Researcher: The target is the ArnR1-like winged helix-turn-helix domain-containing protein from Hadesarchaea archaeon.

Target sequence: MAVRDVIRWLGESEHAKKVFEEIGKGRIGAMELGKSLGMKWWLLRHILEELKEEGLVTEEEDGYVLTQKGEEVREILGSLEKVKEV

Starting binder: SDAERARRLLEQTKAALAAGDALKTDRKAAKLSLVLIKVLKKYPQLLGDVDAVLSVMDDFMPKVTDGDPGMFDAADRVEKQLNRFLRAFARAQ

Co-folded model of the target and the binder:
Amino acid sequence: MAVRDVIRWLGESEHAKKVFEEIGKGRIGAMELGKSLGMKWWLLRHILEELKEEGLVTEEEDGYVLTQKGEEVREILGSLEKVKEV
Amino acid sequence: SDAERARRLLEQTKAALAAGDALKTDRKAAKLSLVLIKVLKKYPQLLGDVDAVLSVMDDFMPKVTDGDPGMFDAADRVEKQLNRFLRAFARAQ
């Protein structure tokens, strides 16, 4: 459950990273996520459950949003992506 | 039981679909898929049966999202495949 392990998981799972990043852009529902990402439905639902279990996202009335932990992880990922581009 | 929960979730999915409630349809189908994964963890020999149900659910749910009239026929295929899974699950117990 450490942030380092979450970052490694997201770096190794392109689908999970895509879902996480899309939620990071703002509140979005599971159906909208599926259309935006072109992802198979059950795979998306499995990833959303994993993201929720890791405490990165929460489901509210009209969509998914990042938790505080999710925002912190998003900031770290963004910093790592900038270093990688050098 | 997991079998009773799966059947109840299927009926709730069908009821939400008939009511035109795509969001509720999606949420109930998602809970159904989680029950299938729970059963698979207990009974790994059911992998093929679980995969078959998830495959027809992958065909079904995009139709619900898009409002495709074919969603009703796809729902019938989900029910048919779930019934086959439930028979296999009963035999595995």

Modeller: Every structure and binding outcome here is computed, and none is measured.

Researcher: The binder's Ala22 and Leu23 graze target Met31, and its Ala30 rests against target Trp41 and Arg45. How do Ala22Ile, Leu23Gly and Ala30Val together affect binding?

Modeller: Predicted binding weakens, and no reliable complex emerges. Valine may crowd a tight spot, or glycine may loosen the second helix, but the effects can't be separated.

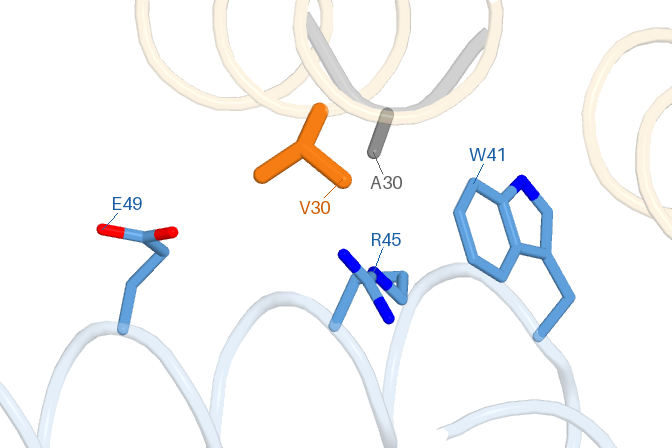
Ala30Val beside target Trp41, Arg45 and Glu49, with the old side chain gray, the new one orange and target residues blue. Only one of the repeated predictions is pictured each time, with dashes for its possible hydrogen bonds; some don't hold up in repeat predictions, and the text doesn't count them.

Researcher: Binder Arg27 forms a salt bridge with target Glu59 and a hydrogen bond to target Glu61's backbone. I claim Arg27Tyr binds better than the baseline, our best design so far. Agree?

Modeller: Disagree; it's predicted to bind worse, with its placement uncertain. Tyrosine lacks a positive charge, which probably matters beside this acidic stretch of the target.

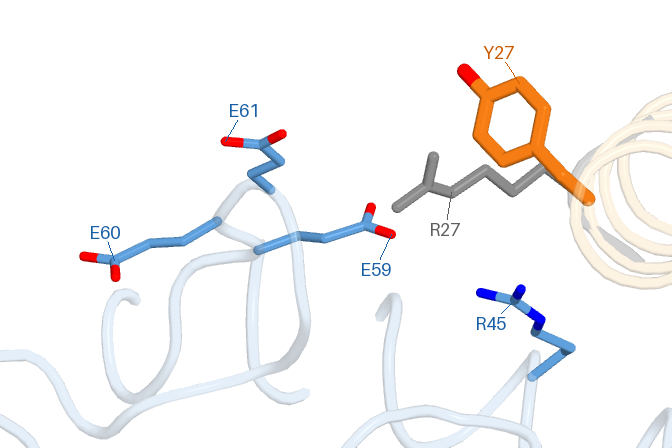
Arg27Tyr, overlaid on the baseline pose, near target Arg45, Glu59, Glu60 and Glu61.

Researcher: Val64, in the binder's third helix, has no consistent target contact. Before I order Val64Phe, does it hurt binding?

Modeller: Yes, predicted binding suffers, and the docking becomes doubtful. Contacts don't explain this, though the large ring might disturb the binder's own packing.

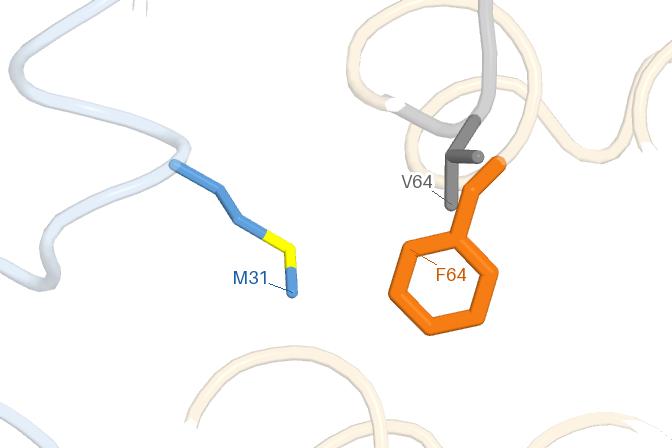
Val64Phe with target Met31.

Researcher: Back to binder Arg27 and its bonds to target Glu59 and Glu61. Is binding diminished in Arg27Lys?

Modeller: No, it's predicted to be about the same. Lysine only brushes target Arg45 and Glu59. Binder Ile37 gains contact with target His46, while binder Ala30 loses target Trp41. Given the tyrosine result, charge may matter more than arginine's exact bonds. The baseline keeps arginine.

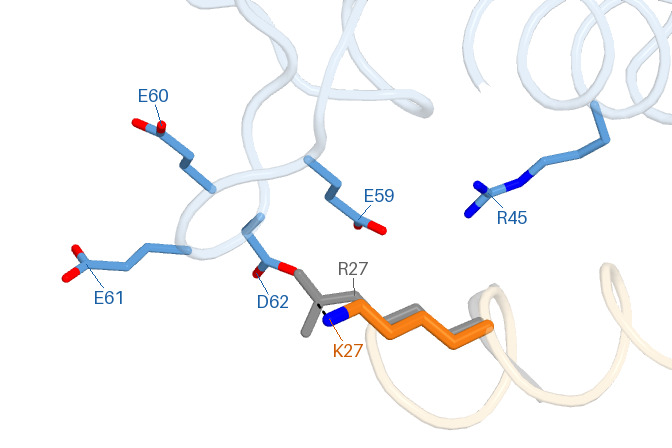
Arg27Lys near target Arg45, Glu59, Glu60, Glu61 and Asp62.

Researcher: Binder Ala29 lies against target Trp41, and binder Ile37 has no steady partner. What is the impact of Ala29Leu with Ile37Lys?

Modeller: Predicted binding strengthens, and this becomes the baseline. Leu29 still meets Trp41, plausibly covering more of the ring, while Lys37 lightly touches target His46. Either substitution could be responsible.

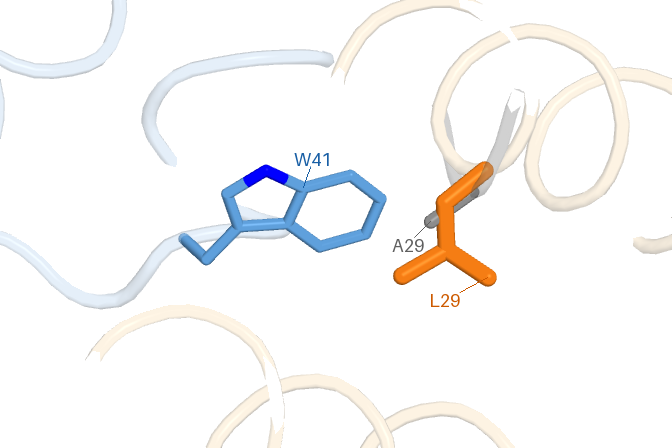
Ala29Leu beside target Trp41.

Researcher: Binder Leu29 and Met61 contact target Trp41, and binder Asp58 hydrogen-bonds to the backbone of target Trp41 and Trp42. Would you agree that Leu29Val, Asp58Lys and Met61Phe make a better binder?

Modeller: No, the prediction is far worse, with no dependable binding mode. Lysine cannot accept hydrogen bonds from backbone amides and brings positive charge near target Lys40. That is one suspect, but the other substitutions also reshape the surface holding Trp41.

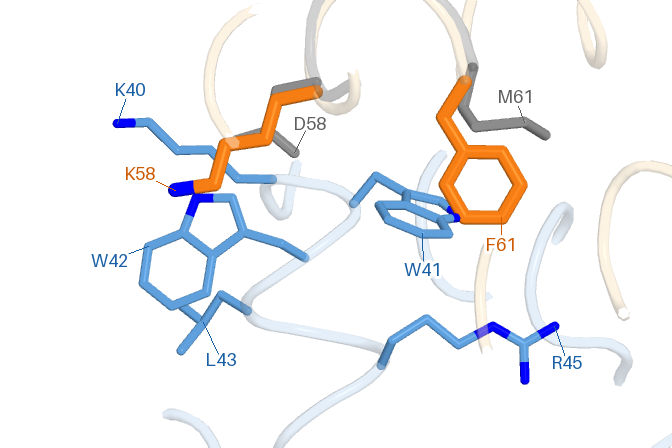
Asp58Lys and Met61Phe, overlaid on the baseline pose, near target Lys40, Trp41, Trp42, Leu43 and Arg45.

Researcher: Binder Ser33 sits against target Trp41. Would Ser33Gly harm binding?

Modeller: No, it's predicted to help, and it joins the baseline. Gly33 makes just a glancing contact with target Trp42. Glycine usually costs helix stability, but here removing the side chain may make room for the two tryptophans.

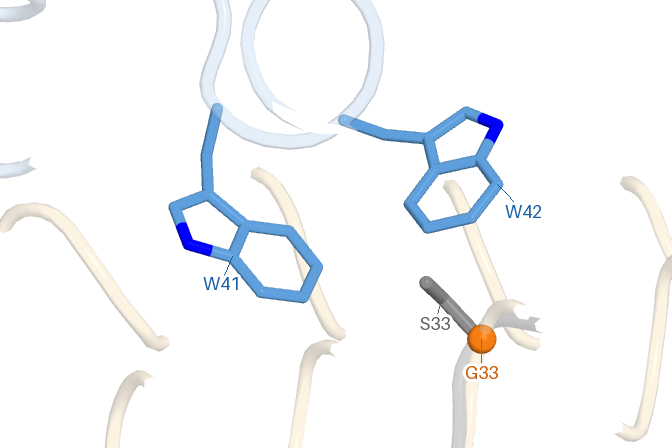
Ser33Gly beside target Trp41 and Trp42.

Researcher: Binder Asp26 touches target Met31, hydrogen-bonds to Trp41 and forms a salt bridge with Arg45. Is binding reduced in Asp26Tyr?

Modeller: Yes, sharply in the prediction, which finds no convincing arrangement. A small carboxylate can serve both the indole NH and the arginine. A bulky, neutral ring gives up the salt bridge and probably fits poorly.

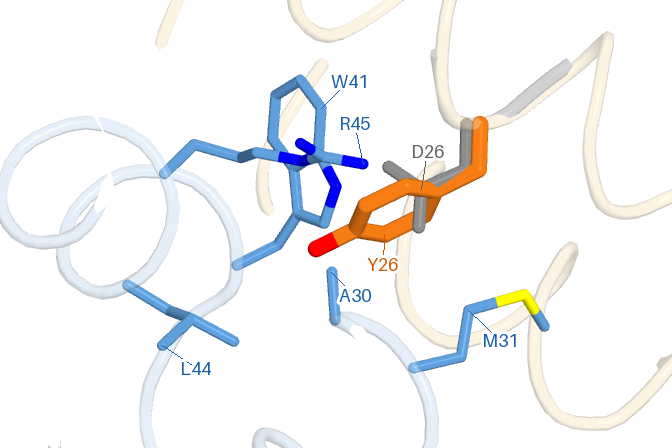
Asp26Tyr, overlaid on the baseline pose, among target Ala30, Met31, Trp41, Leu44 and Arg45.

Researcher: Binder Asp58 bonds to the backbone of target Trp41 and Trp42. What does Asp58Asn do to binding strength?

Modeller: Predicted strength is essentially unaffected, and the baseline stays. Asparagine keeps both backbone bonds, suggesting that a well-placed oxygen matters here more than negative charge.

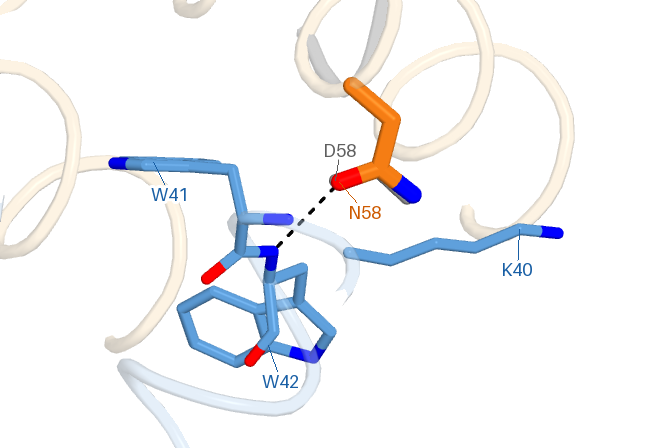
Asp58Asn beside target Lys40, Trp41 and Trp42.

Researcher: In the baseline, Leu23 contacts target Met31, Lys37 hydrogen-bonds to target His46, and Asp58 holds the target's tryptophan backbone. Suppose I say Leu23Glu, Lys37Glu and Asp58Ser improve binding?

Modeller: I disagree; modelled binding is much worse, and the complex is poorly defined. Serine may be too short to reach the backbone, and the glutamates replace a nonpolar contact and reverse a charge. No single cause is isolated.

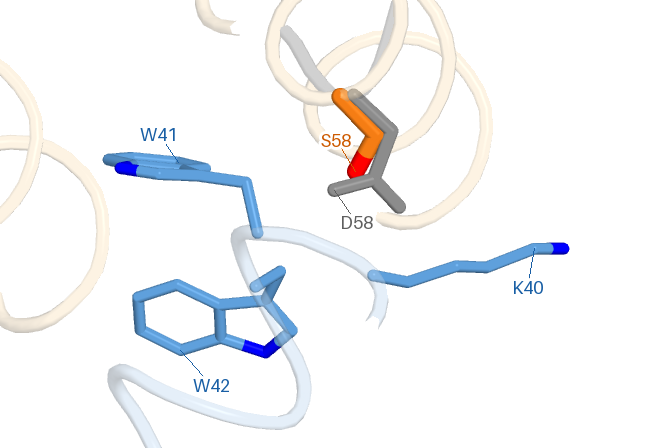
Asp58Ser, overlaid on the baseline pose, near target Lys40, Trp41 and Trp42.

Researcher: Ala6, in the binder's first helix, makes no steady target contact. Would ordering Ala6Leu cost me any binding?

Modeller: No, it's predicted to be neutral. Leucine doesn't engage the target either, as expected away from the interface. The baseline keeps alanine.

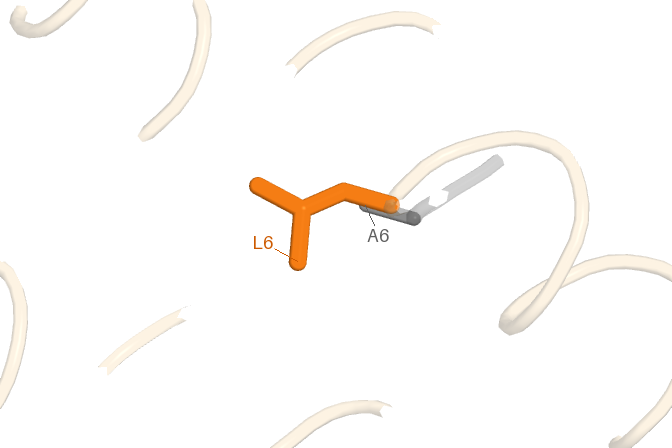
Ala6Leu, with no target residue close enough to draw.

Researcher: Binder Leu29 leans on target Trp41, and binder Ala30 on target Arg45. Is binding diminished with Leu29Tyr and Ala30Asp?

Modeller: Yes, predicted binding drops steeply, leaving no trustworthy pose. Aspartate beside an arginine sounds attractive, but there may be no room for it, or tyrosine may crowd Trp41.

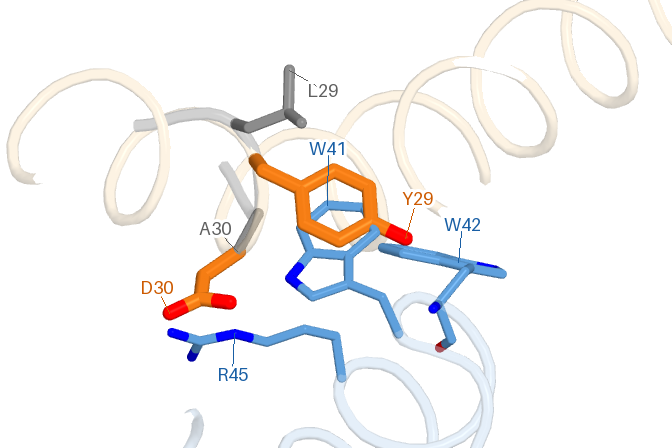
Ala30Asp and Leu29Tyr, overlaid on the baseline pose, near target Trp41, Trp42 and Arg45.

Researcher: Binder Gly33 grazes target Trp42, binder Leu34 contacts target Trp42 and Glu49, and binder Lys37 bonds to target His46. What is the effect of Gly33Asp, Leu34Asn and Lys37Asn?

Modeller: Predicted binding falls a long way, and the binder's position becomes uncertain. Aspartate puts bulk and charge where glycine is favored over serine, a plausible cause, though the asparagines could contribute.

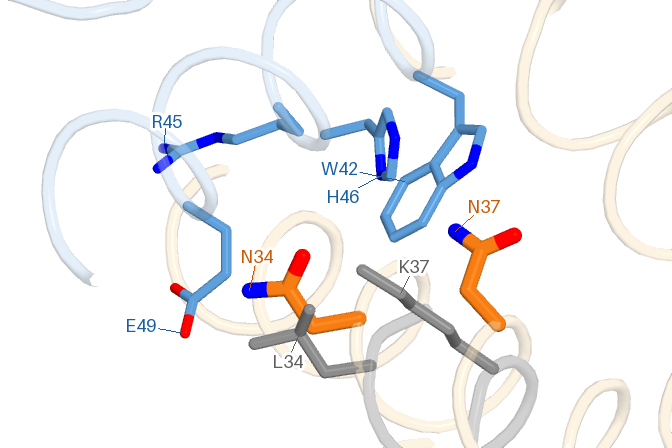
Leu34Asn and Lys37Asn, overlaid on the baseline pose, near target Trp42, Arg45, His46 and Glu49.

Researcher: Binder Leu23 contacts target Met31, binder Asp58 bonds to both target tryptophans' backbone, and binder Pro62 has no steady partner. My claim is that Leu23Ile, Asp58Asn and Pro62Glu beat the baseline. Agree?

Modeller: Agree, the variant is predicted to bind better, and all three carry forward. The contacts don't show why. Ile23 only skims Met31, binder Thr65 loses that residue, Asn58 keeps just the Trp42 bond, and Glu62 has no regular target contact. Asp58Asn alone is neutral, which points toward the other two. Removing a proline might steady the third helix.

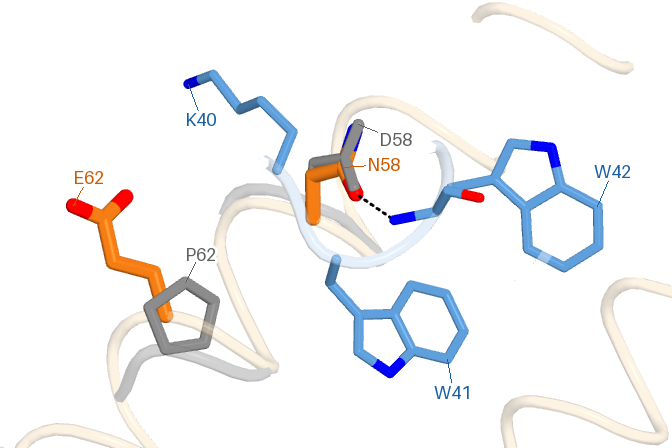
Asp58Asn and Pro62Glu near target Lys40, Trp41 and Trp42.

Researcher: Binder Ile23 skims target Met31, binder Asp26 engages target Met31, Trp41 and Arg45, and binder Met57 contacts target Trp41. Do Ile23Ala, Asp26Gln and Met57Phe hurt binding?

Modeller: Yes, predicted binding suffers badly, with no credible docking. Glutamine cannot form the salt bridge, which echoes Asp26Tyr, but the other substitutions may share the blame.

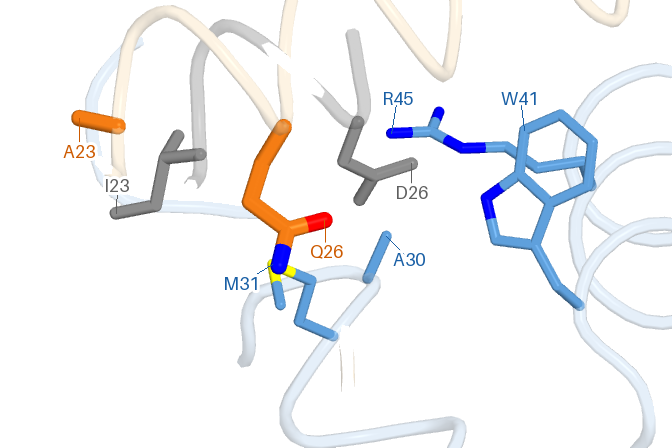
Asp26Gln and Ile23Ala, overlaid on the baseline pose, near target Ala30, Met31, Trp41 and Arg45.

Researcher: Binder Ala6 lies off the interface, binder Leu34 meets target Glu49, and binder Asn58 bonds to target Trp42's backbone. Is binding weaker with Ala6Ile, Leu34Gln and Asn58Asp?

Modeller: No, it's predicted to be about equal, so the baseline stands. Ile6 stays clear of the target, Gln34 lightly touches Trp42 and Glu49, and Asp58 keeps the backbone bond. Position 34 seems to tolerate a polar residue, and aspartate and asparagine again look interchangeable at 58.

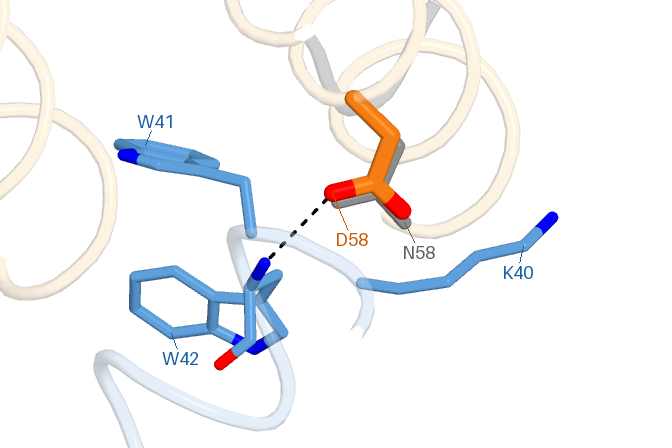
Asn58Asp beside target Lys40, Trp41 and Trp42.

Researcher: Binder Ala30 rests on target Arg45, and binder Met61 on target Trp41. How do Ala30Arg and Met61Arg affect binding?

Modeller: Predicted binding decreases greatly, and no pose can be trusted. Arg30 would likely crowd and repel Arg45, while Arg61 puts charge into the nonpolar surface around Trp41. Either could be enough.

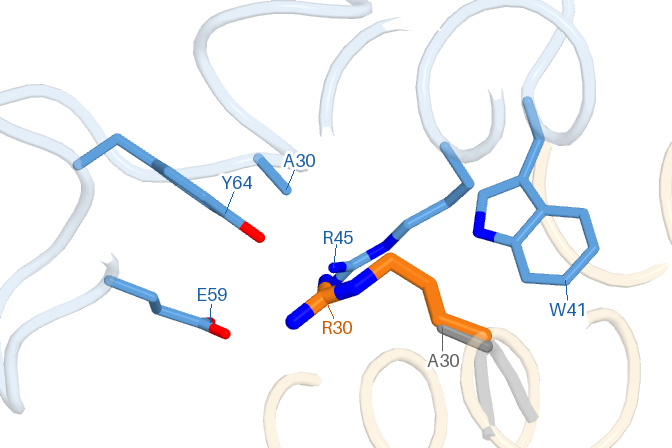
Ala30Arg, overlaid on the baseline pose, near target Ala30, Trp41, Arg45, Glu59 and Tyr64.

Researcher: Which design is best overall?

Modeller: The one carrying Leu23Ile, Ala29Leu, Ser33Gly, Ile37Lys, Asp58Asn and Pro62Glu. It is predicted to bind far better than the start, with a confidently modelled interface.

Its sequence: SDAERARRLLEQTKAALAAGDAIKTDRKLAKLGLVLKKVLKKYPQLLGDVDAVLSVMNDFMEKVTDGDPGMFDAADRVEKQLNRFLRAFARAQ

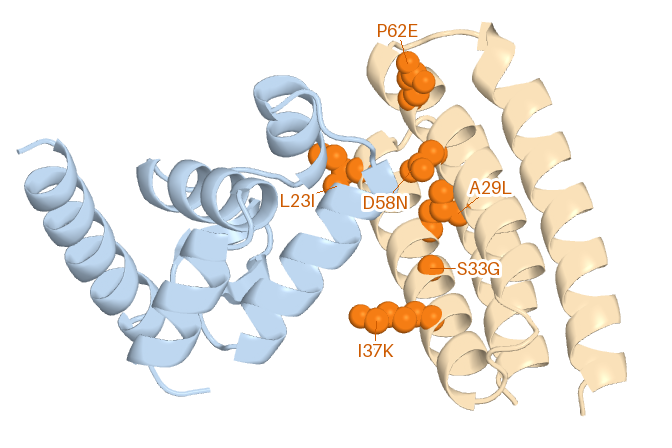
The final complex, with the target pale blue, the binder pale orange and side chains that differ from the start as orange spheres.

Researcher: What does this target want from a binder?

Modeller: The predictions favor a snug, nonpolar cradle for its two tryptophans, built from the binder's second and third helices. Binder Leu29, Met57 and Met61 hold target Trp41, binder Leu54 meets target Trp42, and glycine at 33 seems to leave useful room. At the edges, binder Ala22, Thr65 and Leu34 contact target Met31, Lys35 and Glu49, respectively.

Around that cradle, they favor aspartate at binder position 26 for target Trp41 and Arg45, a positive side chain at 27 for target Glu59, and aspartate or asparagine at 58 for the backbone of target Trp42.

They disfavor tyrosine at 26 or 27 and phenylalanine at 64. Larger residues at 30, aromatic or charged replacements in the cradle, and lysine or serine at 58 also look best avoided, although those appear only alongside other substitutions.